# Substitutions at the interface between a minibinder and thioredoxin

The target is thioredoxin from Raineyella, possibly one domain of the full protein: MENPTLDAVTDTTFAERVLAAEVPVLVDYWATWCSPCRQLDPILEELAVRYRDRVRFLRLDTDANAVTPDAQRVRGVPTVQIFVAGQEVRRFQGAKTKRELQDAVESVLA

The starting design is a helical minibinder of 89 residues: SALTVAGLRRFVERVKETGMDDPGTVEFYYHRILRAIRAGRELYERIRREGGSEADAEEVLRELRVLAELLEEWERRKRELEEEARRAR

Predicted complex (target, then binder):
Amino acid sequence: MENPTLDAVTDTTFAERVLAAEVPVLVDYWATWCSPCRQLDPILEELAVRYRDRVRFLRLDTDANAVTPDAQRVRGVPTVQIFVAGQEVRRFQGAKTKRELQDAVESVLA
Amino acid sequence: SALTVAGLRRFVERVKETGMDDPGTVEFYYHRILRAIRAGRELYERIRREGGSEADAEEVLRELRVLAELLEEWERRKRELEEEARRAR
């Protein structure tokens, strides 16, 4: 599967880039074999541009990073988490529409 | 970071506790079982190469045998769910 255009986060960078972040963070859990993950790609890329500097959008390859998906109780892909101040405030499993994702992002910025 | 014997054991326990009704979960764990088998074989070889505990090596082999059985079960379930989705289309 091709490289995603969003910044990657890994088992070794998760604490710094997600849990210690000073802005809300959206984490997209994906895998190359995950067909529905491709439906989210263009949506998340568009939202990352729209919310640049207000929300950090990251992707975690679940095949390459075993520790974080287990620690975060991720049970399938795609899964999206939104963190605020190191705490998970939203979680979605499965492909979601742009409206659903944007509403979730707006809800953590209000 | 690197897989440990305890980590392999915990993963096997996690798979046994995981339900097989959701297609996404089934596909996710099918792939993770495959990777765990590969990582477990590498762990076994590392233990043997570095003169590690014989008890640890045996535990890894035991867990690998369990994973092989789980792989067969999860693969069968994955195929069933894919067939159901194809018929519903």
């Amino acid at each position: 599967m091709e490289n995603p255009t969003l910044d990657a986060v890994t088992d070794t960078t998760f604490a710094e880039r997600v849990l210690a972040a000073e802005v809300p963070v959206l984490v997209d859990y994906w895998a190359t074999w995950c067909s529905p993950c491709r439906q989210l790609d263009p949506i998340l890329e568009e939202l990352a541009v729209r919310y640049r500097d207000r929300v950090r959008f990251l992707r975690l390859d679940t095949d390459a990073n075993a520790v974080t998906p287990d620690a975060q109780r991720v049970r399938g892909v795609p899964t999206v988490q939104i963190f605020v101040a190191g705490q998970e405030v939203r979680r979605f499993q499965g492909a979601k529409t742009k409206r659903e994702l944007q509403d979730a992002v707006e809800s953590v910025l209000a | 970071s690197a897989l440990t014997v305890a980590g392999l054991r915990r993963f096997v326990e996690r798979v046994k506790e995981t339900g097989m009704d959701d297609p996404g979960t089934v596909e996710f764990y099918y792939h993770r079982i495959l990777r765990a088998i590969r990582a477990g074989r590498e762990l076994y070889e590392r233990i043997r190469r570095e003169g590690g505990s014989e008890a640890d090596a045996e535990e890894v082999l035991r867990e690998l045998r369990v994973l092989a059985e789980l792989l067969e079960e999860w693969e069968r379930r994955k195929r069933e769910l894919e067939e159901e989705a194809r018929r519903a289309r």

The site on the target consists mostly of loops. They present the indole ring of W33, the polar pair T62 and D63, and a stretch comprising R73, V74, R75, G76 and V77. Target P69 and D70 lie in a helix, and Q93 lies in a strand, followed by G94 in a loop.

The binder meets this surface mainly with helix 2. Its F28 lies against several target loops, its E27 and H31 rest on target W33, and its T25 and Y29 contact target R75. Farther along the helix, binder R32 and R35 reach the region around target T62 and D63. From helix 1, binder R14 forms a salt bridge with target D70, close to the like charge of target R73.

All structures and binding effects described here are predicted by computation, and none has been measured. Each variant is compared with the baseline, the best design up to that point.

## Helices 1 and 2 and the target's loops

R35Y, in binder helix 2, gives a variant that is level with the baseline by the score. The arginine packs against target D63 alone, whereas the tyrosine extends across D63, A64, N65 and A66 and forms a hydrogen bond to the A64 backbone. Elsewhere, new hydrogen bonds join binder S1 and R32 to the backbones of target D11 and N65, respectively, while binder T25 loses its bond to target R75. The gains and the loss may offset each other; in any case, more contact does not ensure a better design. R35 is retained.

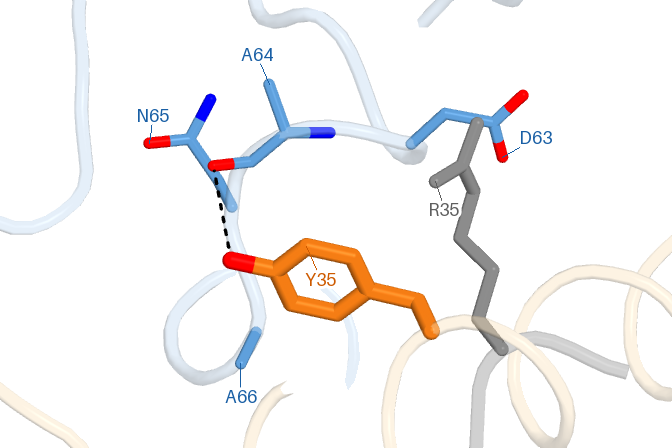
R35Y beside target D63, A64, N65 and A66, with the old side chain in gray, the new one in orange and target residues in blue. Throughout, dashed lines are the polar contacts of just the one model drawn; the text follows the consensus of the predictions, so the two can differ.

With F28L, the score places the variant far below the baseline. The phenylalanine projects from helix 2 to touch target W33, T62, V74, R75, G76 and V77, bridging separate loops. With leucine, the binder cannot be placed on the target with confidence. Leucine is also hydrophobic, but it is smaller and has no flat face, so it probably cannot span the same surface. The substitution is discarded.

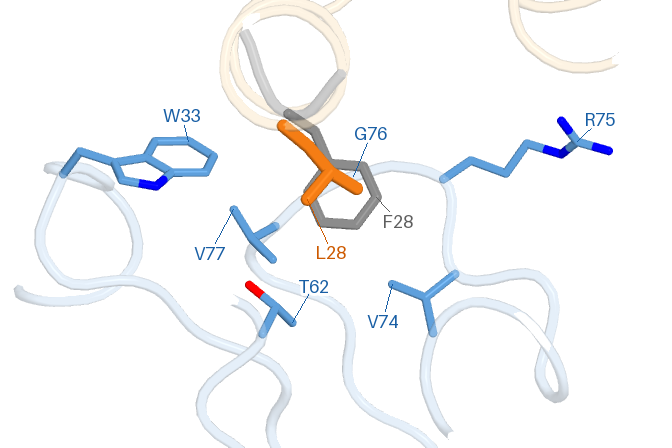
F28L among target W33, T62, V74, R75, G76 and V77.

The helix 1 substitution R10Y is inferior by the score. Neither side chain keeps a steady contact with the target, so any effect is likely to be indirect. In the variant, binder R14 comes near the like charge of target R75, and binder R32 loses its hydrogen bond to the target T62 backbone while gaining a salt bridge with D70. These shifts may contribute, but they do not establish a cause. The baseline keeps R10.

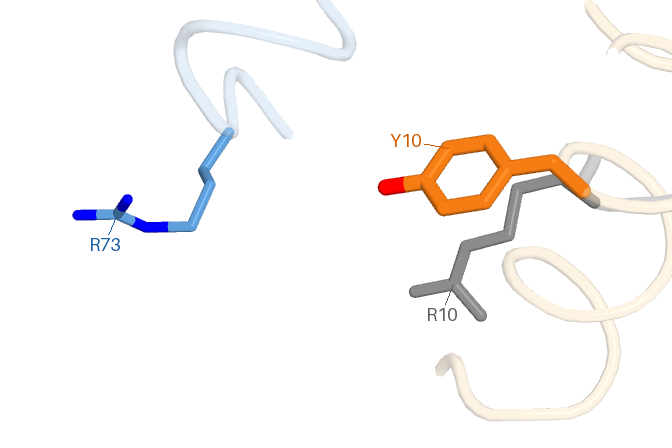
R10Y shown with target R73.

## The contacts around target W33 and R75

Y29R proves far inferior by the score. In the baseline, this helix 2 tyrosine packs against target R75; the variant has no reliably modelled binding arrangement. An aromatic ring is a suitable neighbor for arginine, because it can lie along either the aliphatic stem or the flat charged group. The substitution removes that ring and brings in a second positive charge, which plausibly repels the first. Y29 stays.

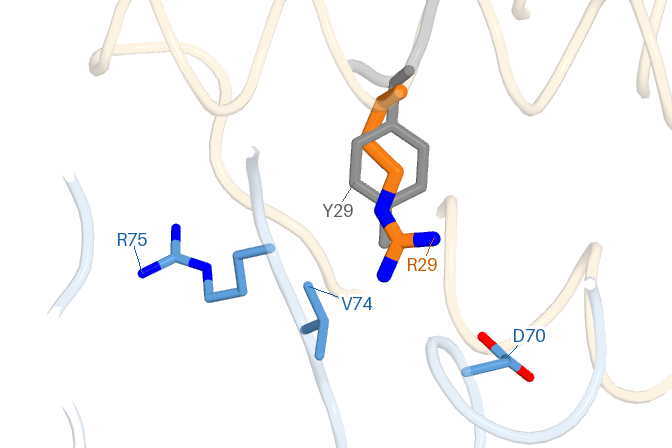
Y29R with target D70, V74 and R75.

By the score, H31V is also far inferior to the baseline. The histidine on helix 2 rests against target W33, and with valine in its place the prediction no longer settles on a confident complex. Valine is short and branches at its β-carbon, so it may fail to reach the indole, and it is also a modest helix former. The variant is set aside.

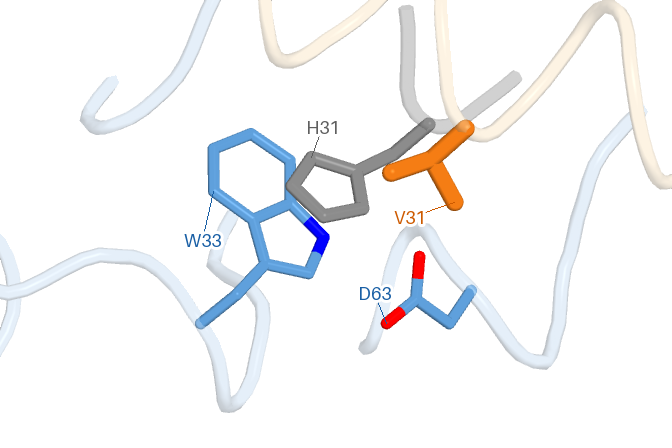
H31V near target W33 and D63.

T25S removes one methyl group near the start of helix 2, and the result is inferior by the score. Threonine forms a hydrogen bond to the backbone of target R75, whereas serine only grazes that residue. Both have a hydroxyl, which suggests that threonine's branched shape helps hold the group in position. Even a conservative substitution can therefore cost a polar contact, and T25 is kept.

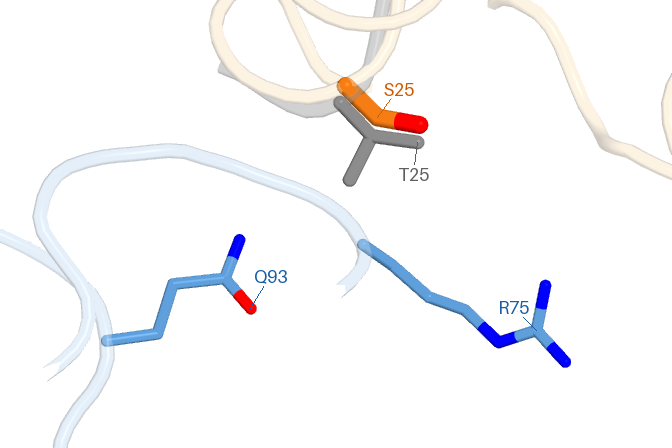
T25S with target R75 and Q93.

H31R yields a variant that the score rates inferior, though by less than H31V. Arginine still packs on target W33, as histidine does. Its length and planar end group probably preserve some of the contact that valine cannot supply, but its flexibility and charge may make it a poorer fit than a compact ring. Histidine remains in the baseline.

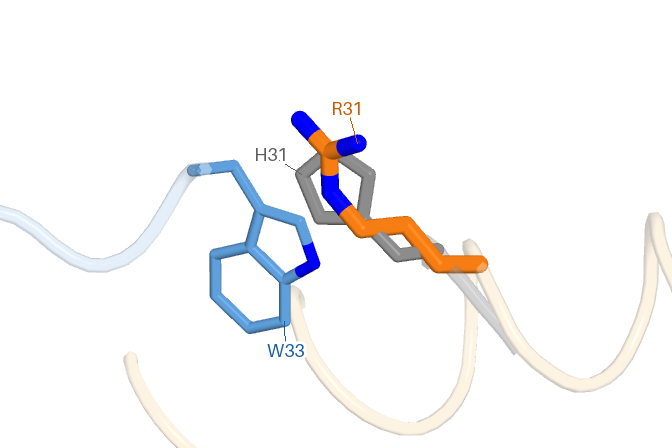
H31R against target W33.

For F28I, the outcome by the score is far inferior. The phenylalanine's contacts with target W33, T62 and the V74 to V77 stretch give way to a complex too uncertain to interpret. Leucine and isoleucine branch at different atoms yet fare alike, so hydrophobicity alone seems insufficient here. The likelier requirement is the breadth and flatness of an aromatic ring. Isoleucine is not adopted.

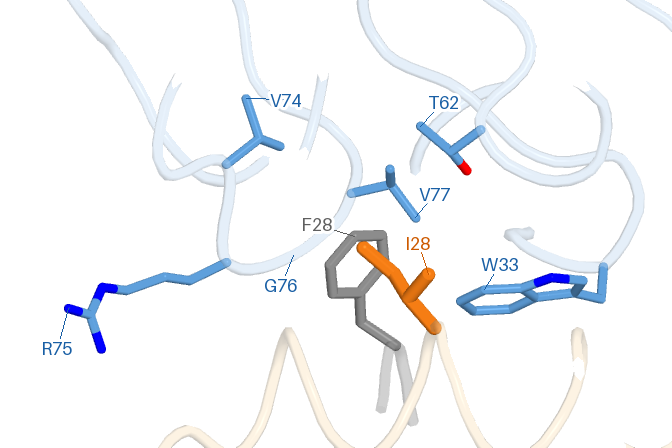
F28I among target W33, T62, V74, R75, G76 and V77.

F28Y is superior by the score and becomes the baseline. Tyrosine touches the same target residues as phenylalanine: W33, T62, V74, R75, G76 and V77. This agrees with the inferred need for a ring. The added hydroxyl may suit the partly polar loop surface, although no hydrogen bond from it to the target is seen. One helical turn away, binder R32 exchanges its hydrogen bonds to the backbones of target T62 and A66 for a salt bridge with D70. That bridge also appears in the inferior R10Y variant, so the contacts do not fully explain the gain.

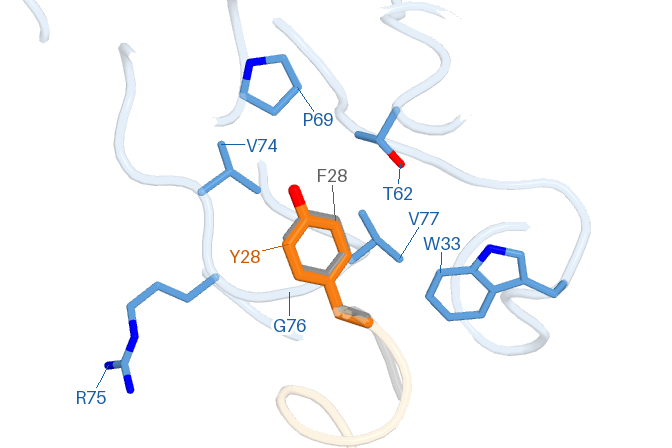
F28Y among target W33, T62, P69, V74, R75, G76 and V77.

Added to the baseline carrying Y28, Y29W is far inferior by the score. The tyrosine at position 29 now only brushes target V74 and R75, while the tryptophan makes a hydrogen bond to the R75 backbone. Judged by contacts alone, this would look like an improvement. One possibility is that the bulky indole fits poorly between helix 2 and the target loop, at a cost the new bond cannot repay. Y29 is retained.

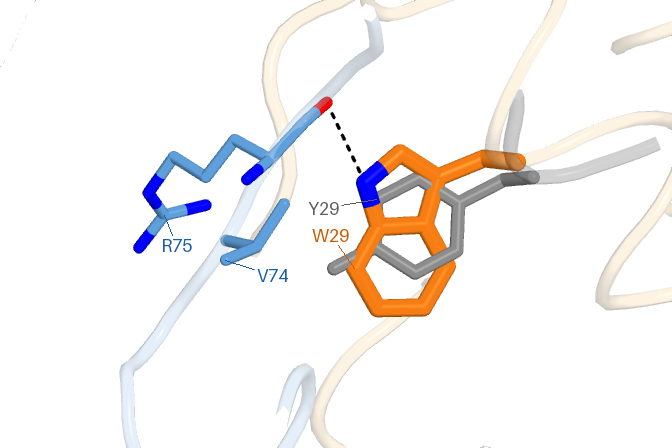
Y29W beside target V74 and R75.

The score ranks T25W far inferior to the baseline. Threonine supplies its hydrogen bond to the target R75 backbone, but with tryptophan no dependable placement of the binder emerges. A short side chain that reaches the target's main chain probably has little room around it. Taken with T25S, the result suggests that this position needs both small size and a well-oriented hydroxyl, and threonine stays.

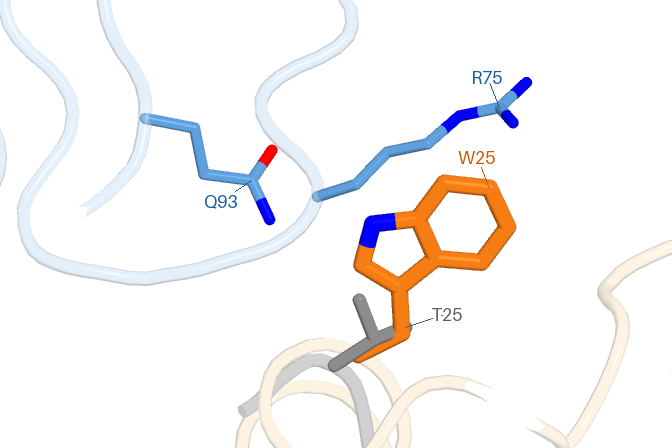
T25W with target R75 and Q93.

## Helix 3 and the region facing target D70

E72R reverses a charge on binder helix 3 and leaves the score essentially unchanged. Neither glutamate nor arginine makes a lasting contact with the target. Both are polar residues that suit a helix, which may explain why the exchange is tolerated away from the site. It offers no advantage and is not carried forward.

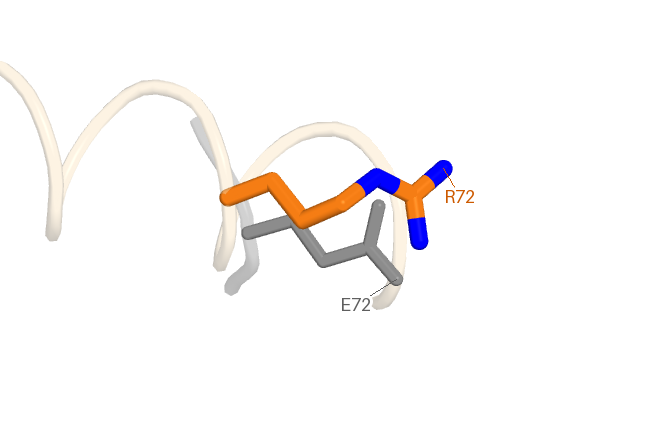
E72R on the binder, with no target residue near enough to be drawn.

F11W, in helix 1, is comparable to the baseline by the score. The old and new rings alike make only glancing contact with target D70, so the extra bulk adds no substantial packing against the target. Binder R32 regains a hydrogen bond to the target A66 backbone, without evident benefit. The baseline keeps F11.

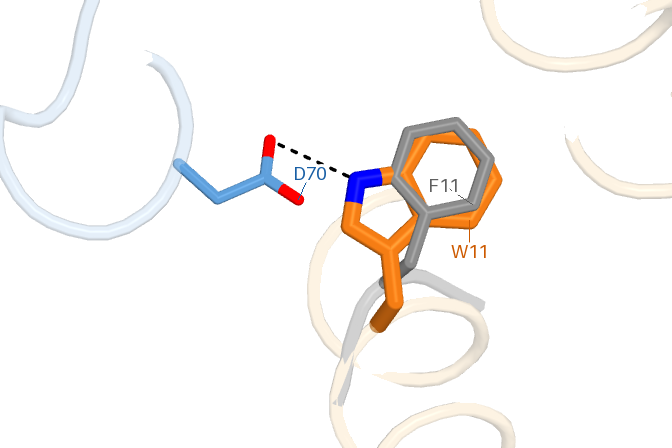
F11W near target D70.

The variant carrying R32I is inferior by the score. From helix 2, arginine packs on target A66 and forms a salt bridge with target D70, whereas isoleucine holds no steady contact at all. A short, nonpolar side chain apparently lacks both the reach and the chemistry for this patch of carboxylates and exposed backbone. The substitution is dropped.

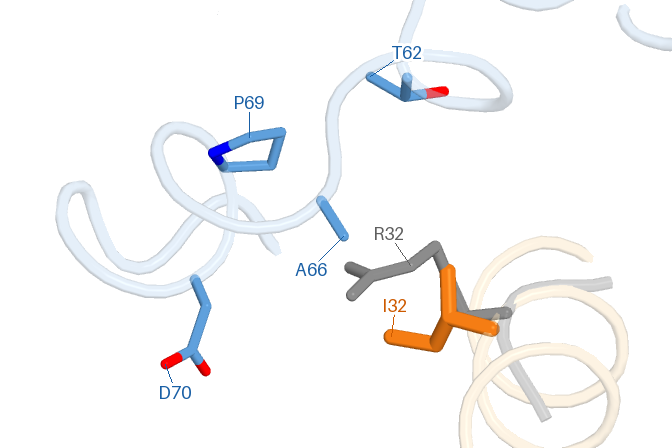
R32I with target T62, A66, P69 and D70.

## The flanks at target Q93 and T62

G24I, at the beginning of helix 2, produces a variant superior by the score. Glycine has no side chain and makes no steady target contact. Isoleucine packs against target G76 and Q93, extending the interface to the strand, and binder D22 in the preceding loop gains a hydrogen bond to Q93. The new side chain probably fills space that was empty, since a glycine on the target allows close approach. Replacing the binder's flexible glycine may also steady the helix. I24 joins Y28 in the baseline.

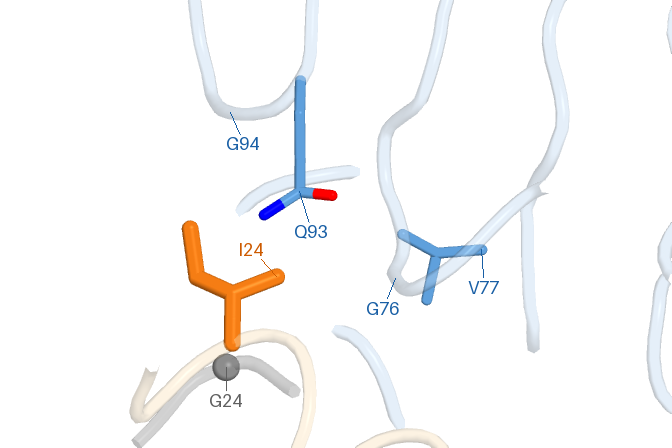
G24I beside target G76, V77, Q93 and G94.

With R32K, the score again favors the variant, which is superior to the baseline and replaces it. Arginine forms a salt bridge with target D70. Lysine pairs with target D63 instead, packs on T62, and forms hydrogen bonds to both the backbone and the side chain of T62. Binder R14 also gains packing against target R73. Lysine's compact ammonium group seems to fit the cluster of oxygen atoms at target T62 and D63 better than a broad guanidinium does. Together with R32I, this suggests that a long, positive side chain is useful here and that the shape of its tip matters.

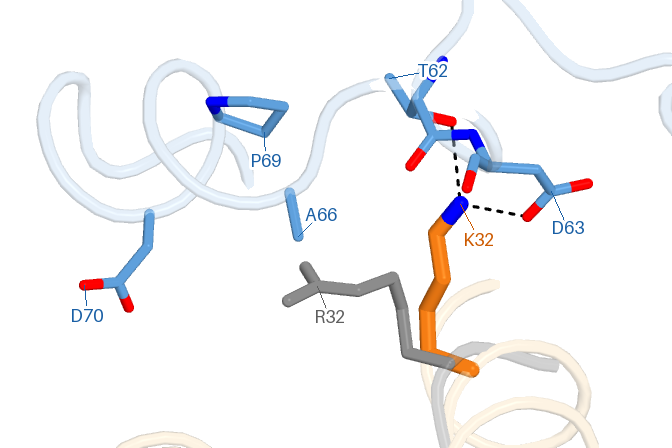
R32K with target T62, D63, A66, P69 and D70.

## The surface of helix 1

R10V is neither superior nor inferior by the score. In the current baseline the arginine just touches target D70, and valine gives up that contact. Binder R14 loses both its packing on target R73 and its closeness to that like charge, changes that may cancel. The tolerance of valine suggests that the earlier R10Y result is not simply due to losing a positive charge, although the two baselines differ. R10 remains.

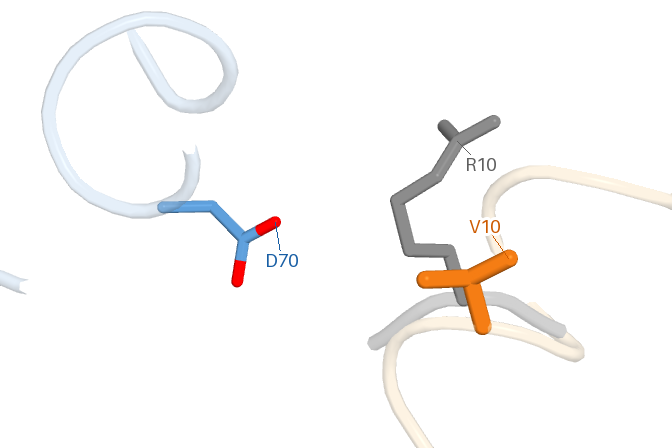
R10V near target D70.

For K16L, the score shows no appreciable difference from the baseline. Neither the lysine nor the leucine on helix 1 engages the target steadily. A hydrophobic side chain is expected to help binding mainly when it has a surface to bury against, and the target offers none here. The substitution is not kept.

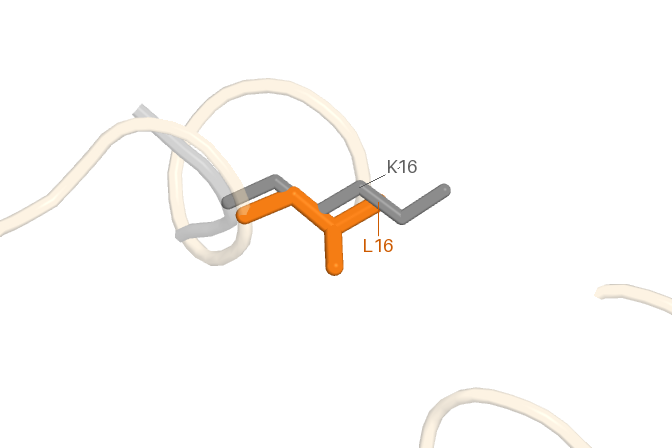
K16L on the binder, with no target residue near enough to be drawn.

## The interface as a whole

The best design overall carries G24I/F28Y/R32K. It is far superior to the starting design by the score, and its interface is predicted with confidence.

Its sequence is: SALTVAGLRRFVERVKETGMDDPITVEYYYHKILRAIRAGRELYERIRREGGSEADAEEVLRELRVLAELLEEWERRKRELEEEARRAR

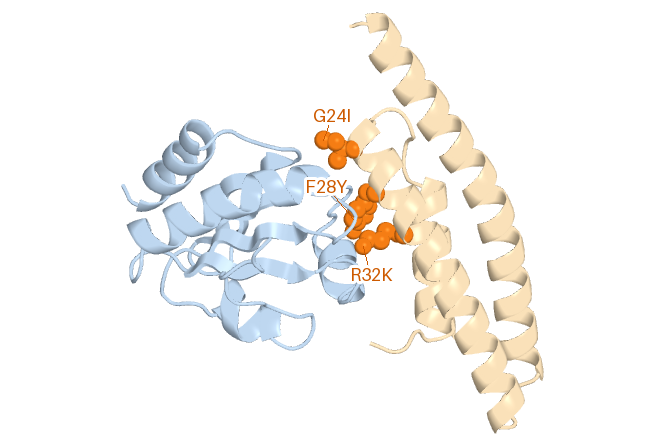
The whole final complex, with the target in pale blue, the binder in pale orange and the side chains changed by G24I/F28Y/R32K as orange spheres.

The predictions favor a binder that lays one helix across the target's loops, centered on an aromatic ring at position 28. Tyrosine is the best residue tried there, and in the final model it packs on target W33, R75, G76 and V77. Around it, the preferred binder residues are histidine at 31 against target W33, tyrosine at 29 against target R75, and threonine at 25 bonded to the R75 backbone. On one flank, isoleucine at binder position 24 covers target G76 and Q93. On the other, lysine at 32 supplies a positive charge and hydrogen bond donors to target T62 and D63. Binder R14, D22, E27 and R35 add contacts with target D70, Q93, W33 and D63, respectively; of these, only R35 is tested, and it tolerates tyrosine.

The same predictions disfavor branched aliphatic residues at binder positions 28, 31 and 32, arginine at 29 or 31, tryptophan at 25 or 29, and serine at 25. The substitutions tried on helices 1 and 3 bring no gain, and tyrosine at 10 is detrimental. Predicted binding improves when the ring contacts at the center of helix 2 are preserved and each flank receives a side chain suited to the target surface opposite it.